# Nanobody side chains at the surface of SoxS

The nanobody in this study covers a largely nonpolar patch on SoxS, a protein from Alphaproteobacteria. The patch comprises one face of a helix, adjoining loops with exposed backbone, and the edge of a second helix. All structures and binding effects described here are computed, so however plausible they seem, none is a measurement.

Target sequence, possibly a single domain of SoxS: MLMVEQDGCAYCRMWNADLGPIYPKTPEGKLAPLEHVQLRSDWDSGLEIGPRPVFTPTFILLEGTREVGRIEGYPGEDFFWGLLGMALRSAGADLPQPQ

Starting nanobody (VHH, 126 residues): QVQLVESGGGLVQAGDSLRLSCAASGRTSSLYAVAWFRQAPGKEREFVAAILWKYDLPYYADSVRGRFTISKDNAKNTVNLRMNSLKSEDTAIYYCAAVSSPNMFGYGRPEDYDYWGQGTQVTVSS

Predicted structure:
Amino acid sequence: MLMVEQDGCAYCRMWNADLGPIYPKTPEGKLAPLEHVQLRSDWDSGLEIGPRPVFTPTFILLEGTREVGRIEGYPGEDFFWGLLGMALRSAGADLPQPQ
Amino acid sequence: QVQLVESGGGLVQAGDSLRLSCAASGRTSSLYAVAWFRQAPGKEREFVAAILWKYDLPYYADSVRGRFTISKDNAKNTVNLRMNSLKSEDTAIYYCAAVSSPNMFGYGRPEDYDYWGQGTQVTVSS
Repeated sequence: MLMVEQDGCAYCRMWNADLGPIYPKTPEGKLAPLEHVQLRSDWDSGLEIGPRPVFTPTFILLEGTREVGRIEGYPGEDFFWGLLGMALRSAGADLPQPQ
Repeated sequence: QVQLVESGGGLVQAGDSLRLSCAASGRTSSLYAVAWFRQAPGKEREFVAAILWKYDLPYYADSVRGRFTISKDNAKNTVNLRMNSLKSEDTAIYYCAAVSSPNMFGYGRPEDYDYWGQGTQVTVSS
């Protein structure tokens, strides 16, 4: 998964503080390892992705080089996990369904 | 702009149910989240429940989880709060709030919400 960020992004700093240390240890983080990229770099070179992000952070879920899901913005921890779970299940990931 | 109007408040007995509605109008296609907050006399405004507008994904405060249900009616552009097993502690003015940005510090923070209704009174008598 790509995390598209930029300098001066308060919500990017918030995600990195809240979830950065724990994300690699979660089932979601092991299934979709995170790579941090700068919005103004060539991060999308060679990728099959949708529209250029209009919010930072934007999280792009990749299968190979192809975008299979996207989370625009960071709405806090609980919303983020809900959105990521939905995106991974829509991409065919084997995660527990919410009740 | 988005306008929010709450309805359905009133006086009920402990153990009763009540349904609040929040009617959204204006640029509602841009909404990201809608929430209910409440304020009891002499207390700060507290989070009750939220729903992600596009995904119908609900969240609840611990004090109301299992008793309250938040839902969205797409046809009417309304968000409903069904309140079951009401207690005297649920007595408050209930406010509907909304935000268009996917960037938030958290769903329980009033400061993240840009649009507010005027509130509806819920009074639960013993």

Numbering is sequential along each chain and follows no antibody scheme. Target residues are always labelled as such, and all others belong to the binder. Each design applies one or more swaps to the incumbent, the best sequence so far.

At the start, the binder's CDR2 lies against the helix bearing target D78, F79, G82, L83 and M86. CDR3 runs along target E72 to G76 and reaches target Y11 and M14, while CDR1 touches target P75.

## CDR2 on the helix and CDR3 on the loops

The first design makes the swap Y59->E. The tyrosine rests against target D78 and F79 and hydrogen-bonds to the backbone of that aspartate. For this swap, predicted binding to the target is higher, and the design becomes the incumbent. E59 keeps both neighbours but loses the hydrogen bond and brings a negative charge near target D78, while L57 gains contact with target F79. The local chemistry looks unfavorable, so the contacts do not readily explain the gain.

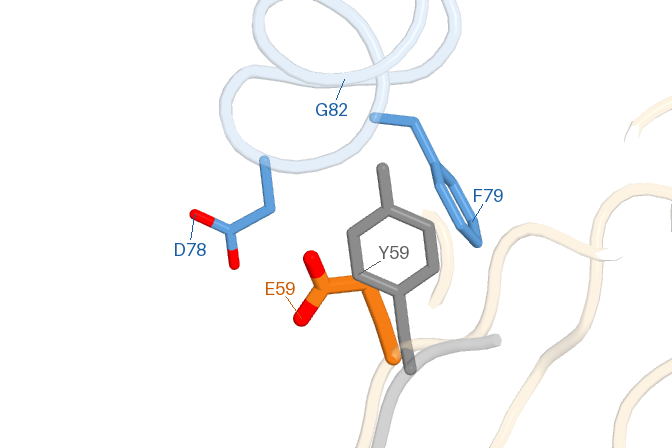
Y59->E beside target D78, F79 and G82, with the old side chain in gray, the new one in orange and target residues in blue. These views use one predicted model apiece and draw its polar contacts as dashes; some don't hold up in repeat predictions, and the text doesn't count them.

The next design pairs Y55->I with P102->D. Y55 lies on target L83 and M86, and P102 on target F55, E72 and G73. What the pair does to modelled binding is weaken it sharply. No reliable arrangement of the complex emerges. Lost aromatic packing or repulsion from target E72 could be responsible, but the effects cannot be separated.

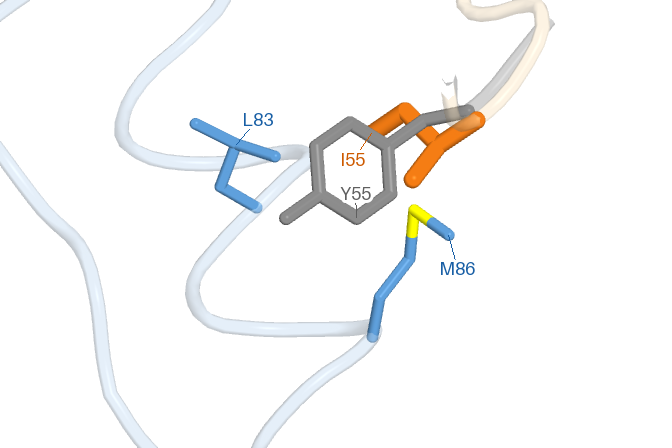
Y55->I near target L83 and M86, with the variant superimposed on the earlier design's pose.

L57->W and N103->L come together. L57 touches target F79 and G82, while N103 touches target Y11 and G73 and hydrogen-bonds to the backbone of target T56 and Y74. Where these swaps are made, predicted affinity falls steeply. The binder's placement becomes uncertain. Leucine cannot form the side-chain hydrogen bonds of asparagine, and tryptophan may be too large for the helix face, so either could contribute.

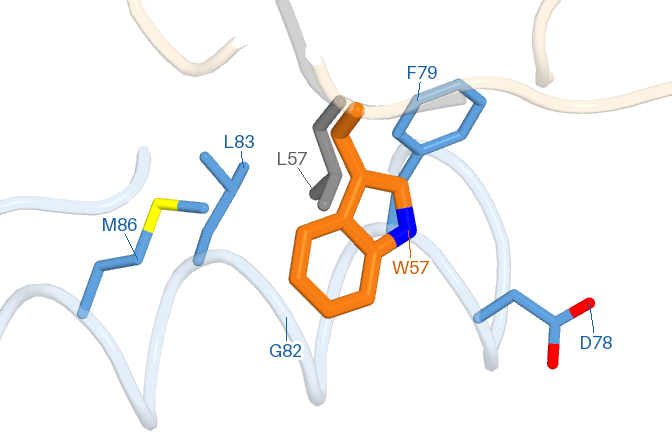
L57->W with target D78, F79, G82, L83 and M86.

Another design combines L52->F and L57->F. L52 contacts target F79 and L83, and L57 contacts target F79 and G82. The sequence containing both swaps is expected to bind far more loosely. It has no well-defined position on SoxS. Both sites remain hydrophobic, which suggests a problem of size or shape.

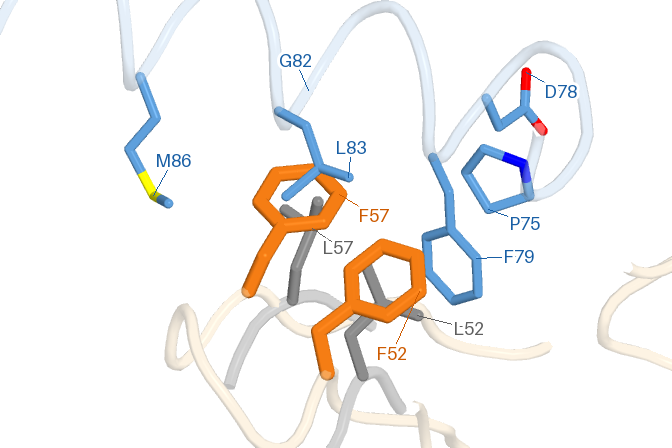
L52->F and L57->F among target P75, D78, F79, G82, L83 and M86.

N103->F, made alone, replaces the amide that bonds to the backbone of target T56 and Y74. The prediction classes this swap as affinity-reducing. Contacts for the new ring cannot be assigned with confidence. Added nonpolar surface probably fails to make up for the lost hydrogen bonds.

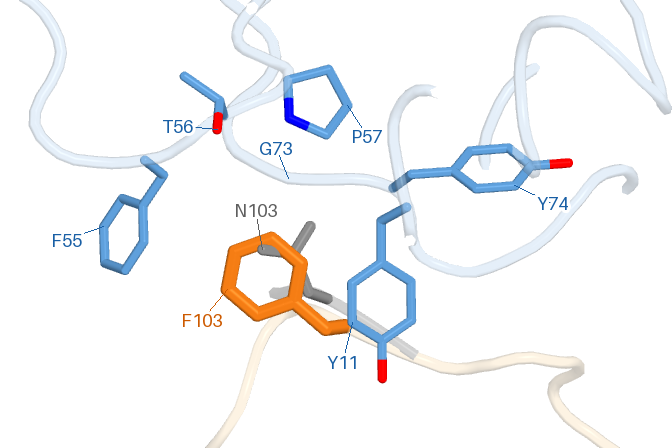
N103->F with target Y11, F55, T56, P57, G73 and Y74.

A50->L enlarges a CDR2 residue whose methyl group meets target F79 in the incumbent. In the model, this variant looks like a much worse binder than the incumbent. It settles into no dependable pose, perhaps because the space beside the target ring admits only a small side chain.

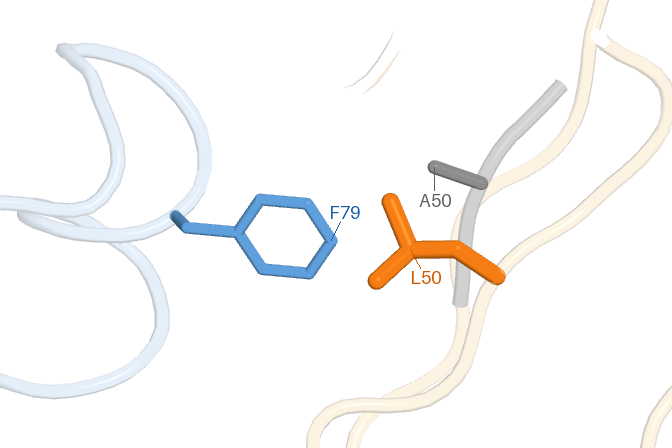
A50->L next to target F79.

## The second helix and the rim of the site

F105->L changes the CDR3 residue that leans on target A10, Y11 and M14. For this swap, computed binding is lower. The resulting geometry is too uncertain to interpret, although a smaller, nonaromatic side chain plausibly covers this patch less well.

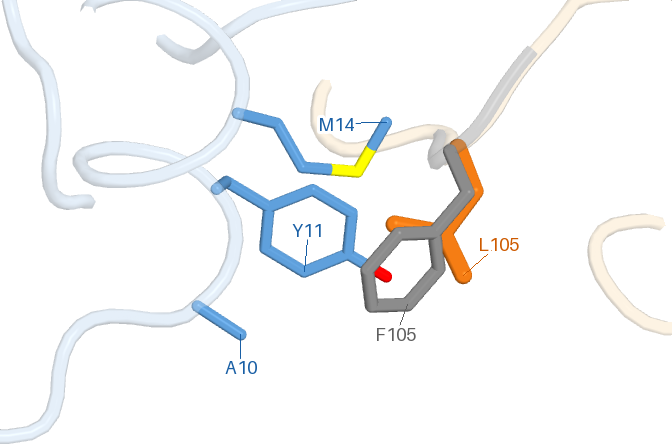
F105->L beside target A10, Y11 and M14.

P102->M is then combined with N103->F. The proline sits against target F55, E72 and G73, and the asparagine bonds to the target's loop backbone. The predicted effect on binding is to weaken it greatly. No trustworthy complex results. The loss is larger than with N103->F alone, suggesting an added cost from replacing proline, whose ring may hold CDR3 in shape.

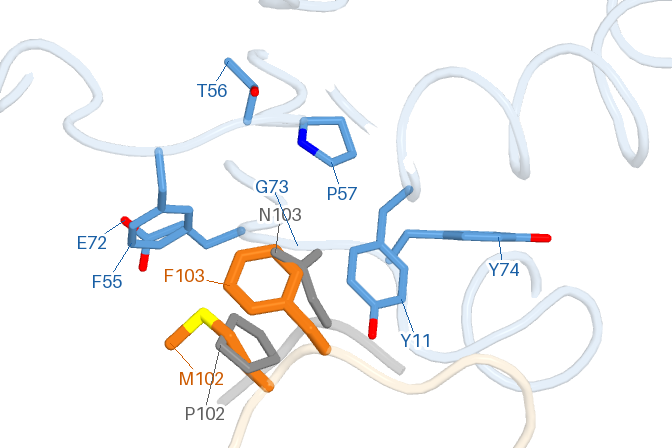
P102->M and N103->F with target Y11, F55, T56, E72, G73 and Y74.

The following design carries Y55->P and D112->G. Y55 covers target L83 and M86, whereas D112 in CDR3 has no persistent target contact. Where both swaps are made, modelled affinity slips. The binder adopts a different pose, with P55 against target Y11 and G112 still lacking a steady partner. Losing the tyrosine may release CDR2 from the helix, though either swap could also reshape its own loop.

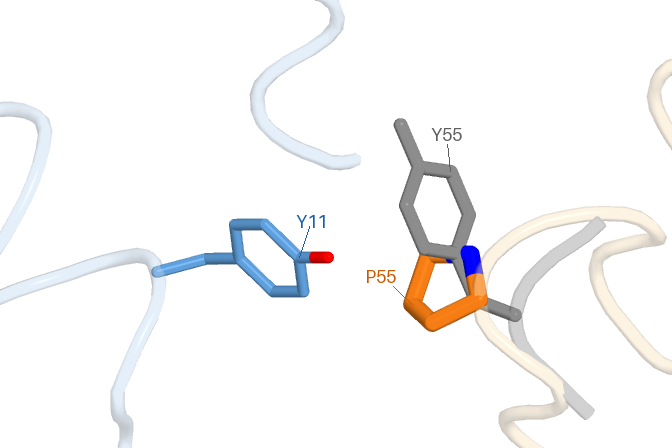
Y55->P near target Y11, with the old binder superimposed on the new pose.

Y55->R alone exchanges the ring on target L83 and M86 for a long, positively charged side chain. This sequence is predicted to bind much more loosely. Its docking is unresolved. A flexible, charged residue is probably a poor substitute for a flat ring on leucine and methionine.

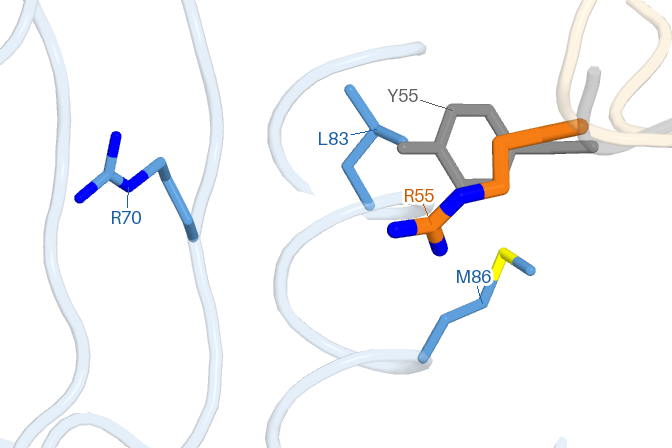
Y55->R with target R70, L83 and M86.

## Around target F79

Y107->P alters a CDR3 tyrosine that hydrogen-bonds to target D78 and lies against target D78 and F79. The prediction classes it as strongly affinity-enhancing, and it joins Y59->E in the incumbent. P107 touches only target F79, and M104 regains a backbone-to-backbone hydrogen bond with target G76 that the starting design also has. Proline restricts the backbone and may hold CDR3 in a shape that suits the target loop, outweighing the lost bond to the aspartate.

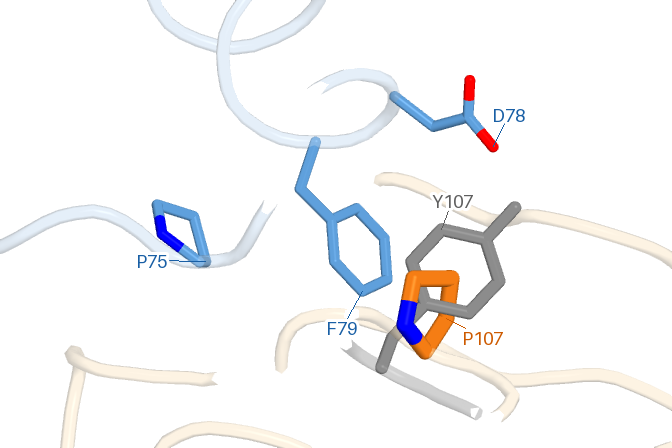
Y107->P with target P75, D78 and F79.

L57->E acts on a leucine that now touches target F79, G82, L83 and M86. The variant looks, by computation, like a far worse binder than the incumbent. No clear binding mode is found. The likely cost is stripping water from a carboxylate on a nonpolar surface that offers it no partner.

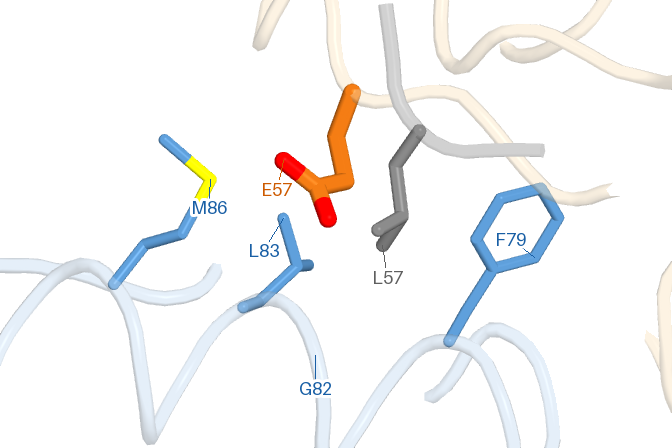
L57->E facing target F79, G82, L83 and M86.

L52->F is now made by itself, at the leucine contacting target F79 and L83. For this swap, predicted binding is much lower. The binder cannot be placed reliably. This swap is therefore harmful even without L57->F, probably because a rigid ring does not fit the space that leucine fills.

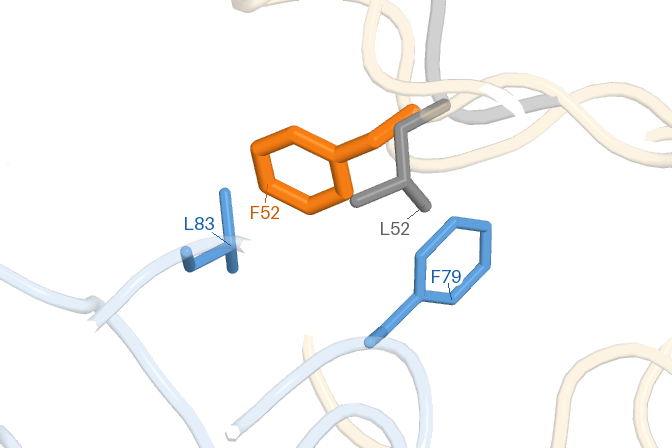
L52->F beside target F79 and L83.

## The target's P75 loop and the adjoining helix

G106->Q adds a side chain to a CDR3 residue that only grazes target P75 and G76. What it does to expected binding is weaken it severely. The glutamine's contacts remain undetermined. Glycine may be needed because room is scarce, or because the loop uses backbone angles that other residues tolerate poorly.

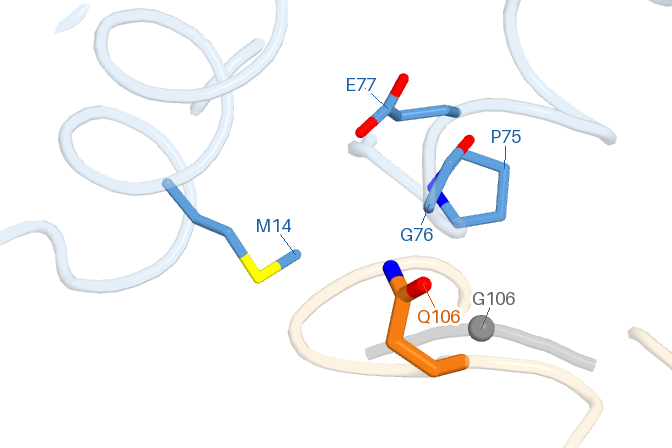
G106->Q near target M14, P75, G76 and E77, with the variant overlaid on the earlier design's pose.

L57->I is paired with M104->G. L57 spans target F79, G82, L83 and M86, while M104 rests on target P75 and bonds through its backbone to that of target Y74 and G76. Where this pair is introduced, computed affinity drops a long way. The model gives no convincing pose. Glycine could still form backbone bonds, but it removes packing and loosens the loop, and isoleucine branches differently from leucine. Neither swap can be blamed individually.

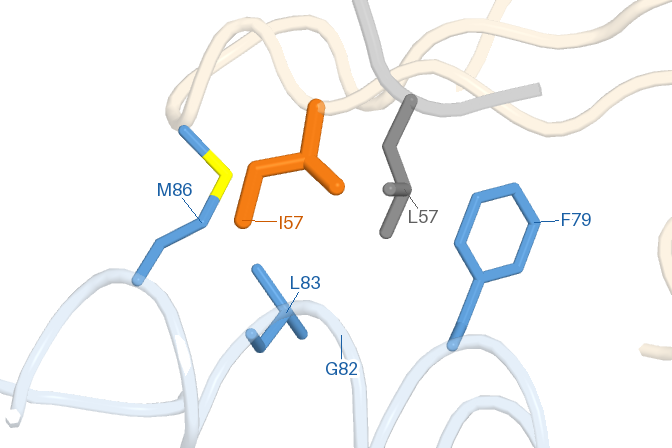
L57->I with target F79, G82, L83 and M86.

N103->D changes the amide that touches target Y11 and bonds to the backbone of target T56 and Y74. The sequence containing it is predicted to bind far more loosely. Its orientation on the target is uncertain. Aspartate nearly matches asparagine in shape, but it is charged and its side chain cannot donate hydrogen bonds. Leucine and phenylalanine also lack a donor, so a need for one fits every variant at this position.

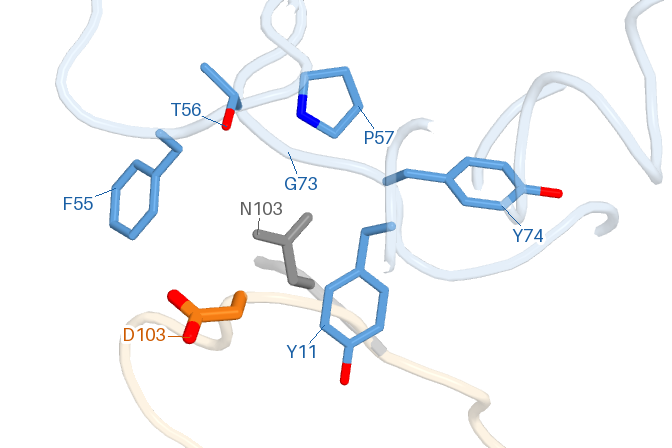
N103->D with target Y11, F55, T56, P57, G73 and Y74, the variant overlaid on the earlier design's pose.

Y32->F is combined with E59->I. Y32 in CDR1 touches target P75, and E59 lies against target D78 and F79, close to the aspartate's like charge. The prediction classes the pair as affinity-enhancing, and both swaps enter the incumbent. F32 and I59 keep the same packing partners, while A33 gains contact with target F79 and A50 loses it. Isoleucine plausibly helps by removing repulsion and offering nonpolar surface, but its share cannot be separated from that of F32.

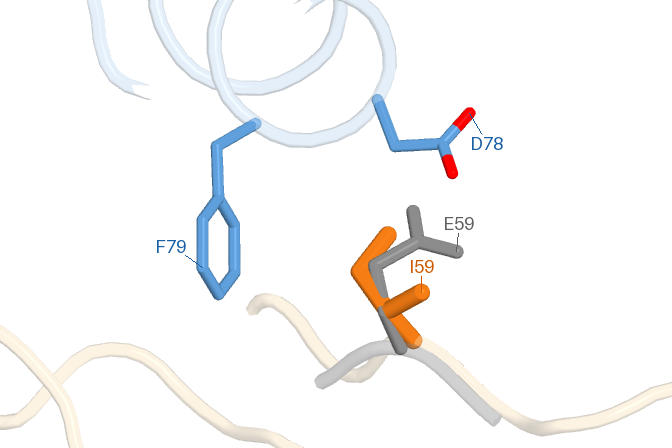
E59->I beside target D78 and F79.

## The interface as a whole

The best design overall carries Y32->F, Y59->I (by way of glutamate) and Y107->P. It is predicted to bind far better than the starting nanobody, and its interface is modelled with confidence.

Its sequence: QVQLVESGGGLVQAGDSLRLSCAASGRTSSLFAVAWFRQAPGKEREFVAAILWKYDLPIYADSVRGRFTISKDNAKNTVNLRMNSLKSEDTAIYYCAAVSSPNMFGPGRPEDYDYWGQGTQVTVSS

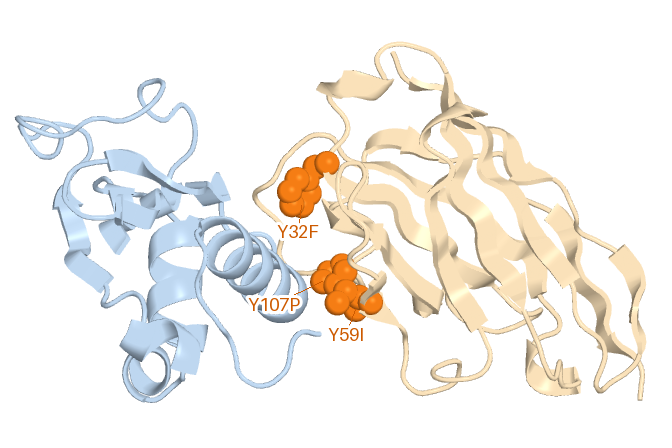
The whole final complex, with the target in pale blue, the binder in pale orange and side chains that differ from the start as orange spheres.

On the main helix, the predictions favor close-fitting nonpolar side chains around target F79, supplied by A33, L52, L57, I59 and P107, with the ring of Y55 over target L83 and M86. The hydrogen bonds from the original Y59 and Y107 to target D78 appear dispensable, and proline at 107 gives the largest predicted gain.

Along the loops, the predictions favor a CDR3 that pairs with the target's backbone, through the amide of N103 and the main chain of M104. They also favor keeping proline at 102, glycine at 106 and phenylalanine at 105, which lies against target M14. An aromatic ring at 32 covers target P75 in every incumbent.

The predictions argue against added bulk at 50, 52 and 106, a positive charge at 55, a negative charge at 57, and loss of the hydrogen-bond donor at 103. Larger hydrophobic residues do not help by default: in these models, SoxS favors a snug nonpolar fit on its helix and well-matched hydrogen bonds along its loops.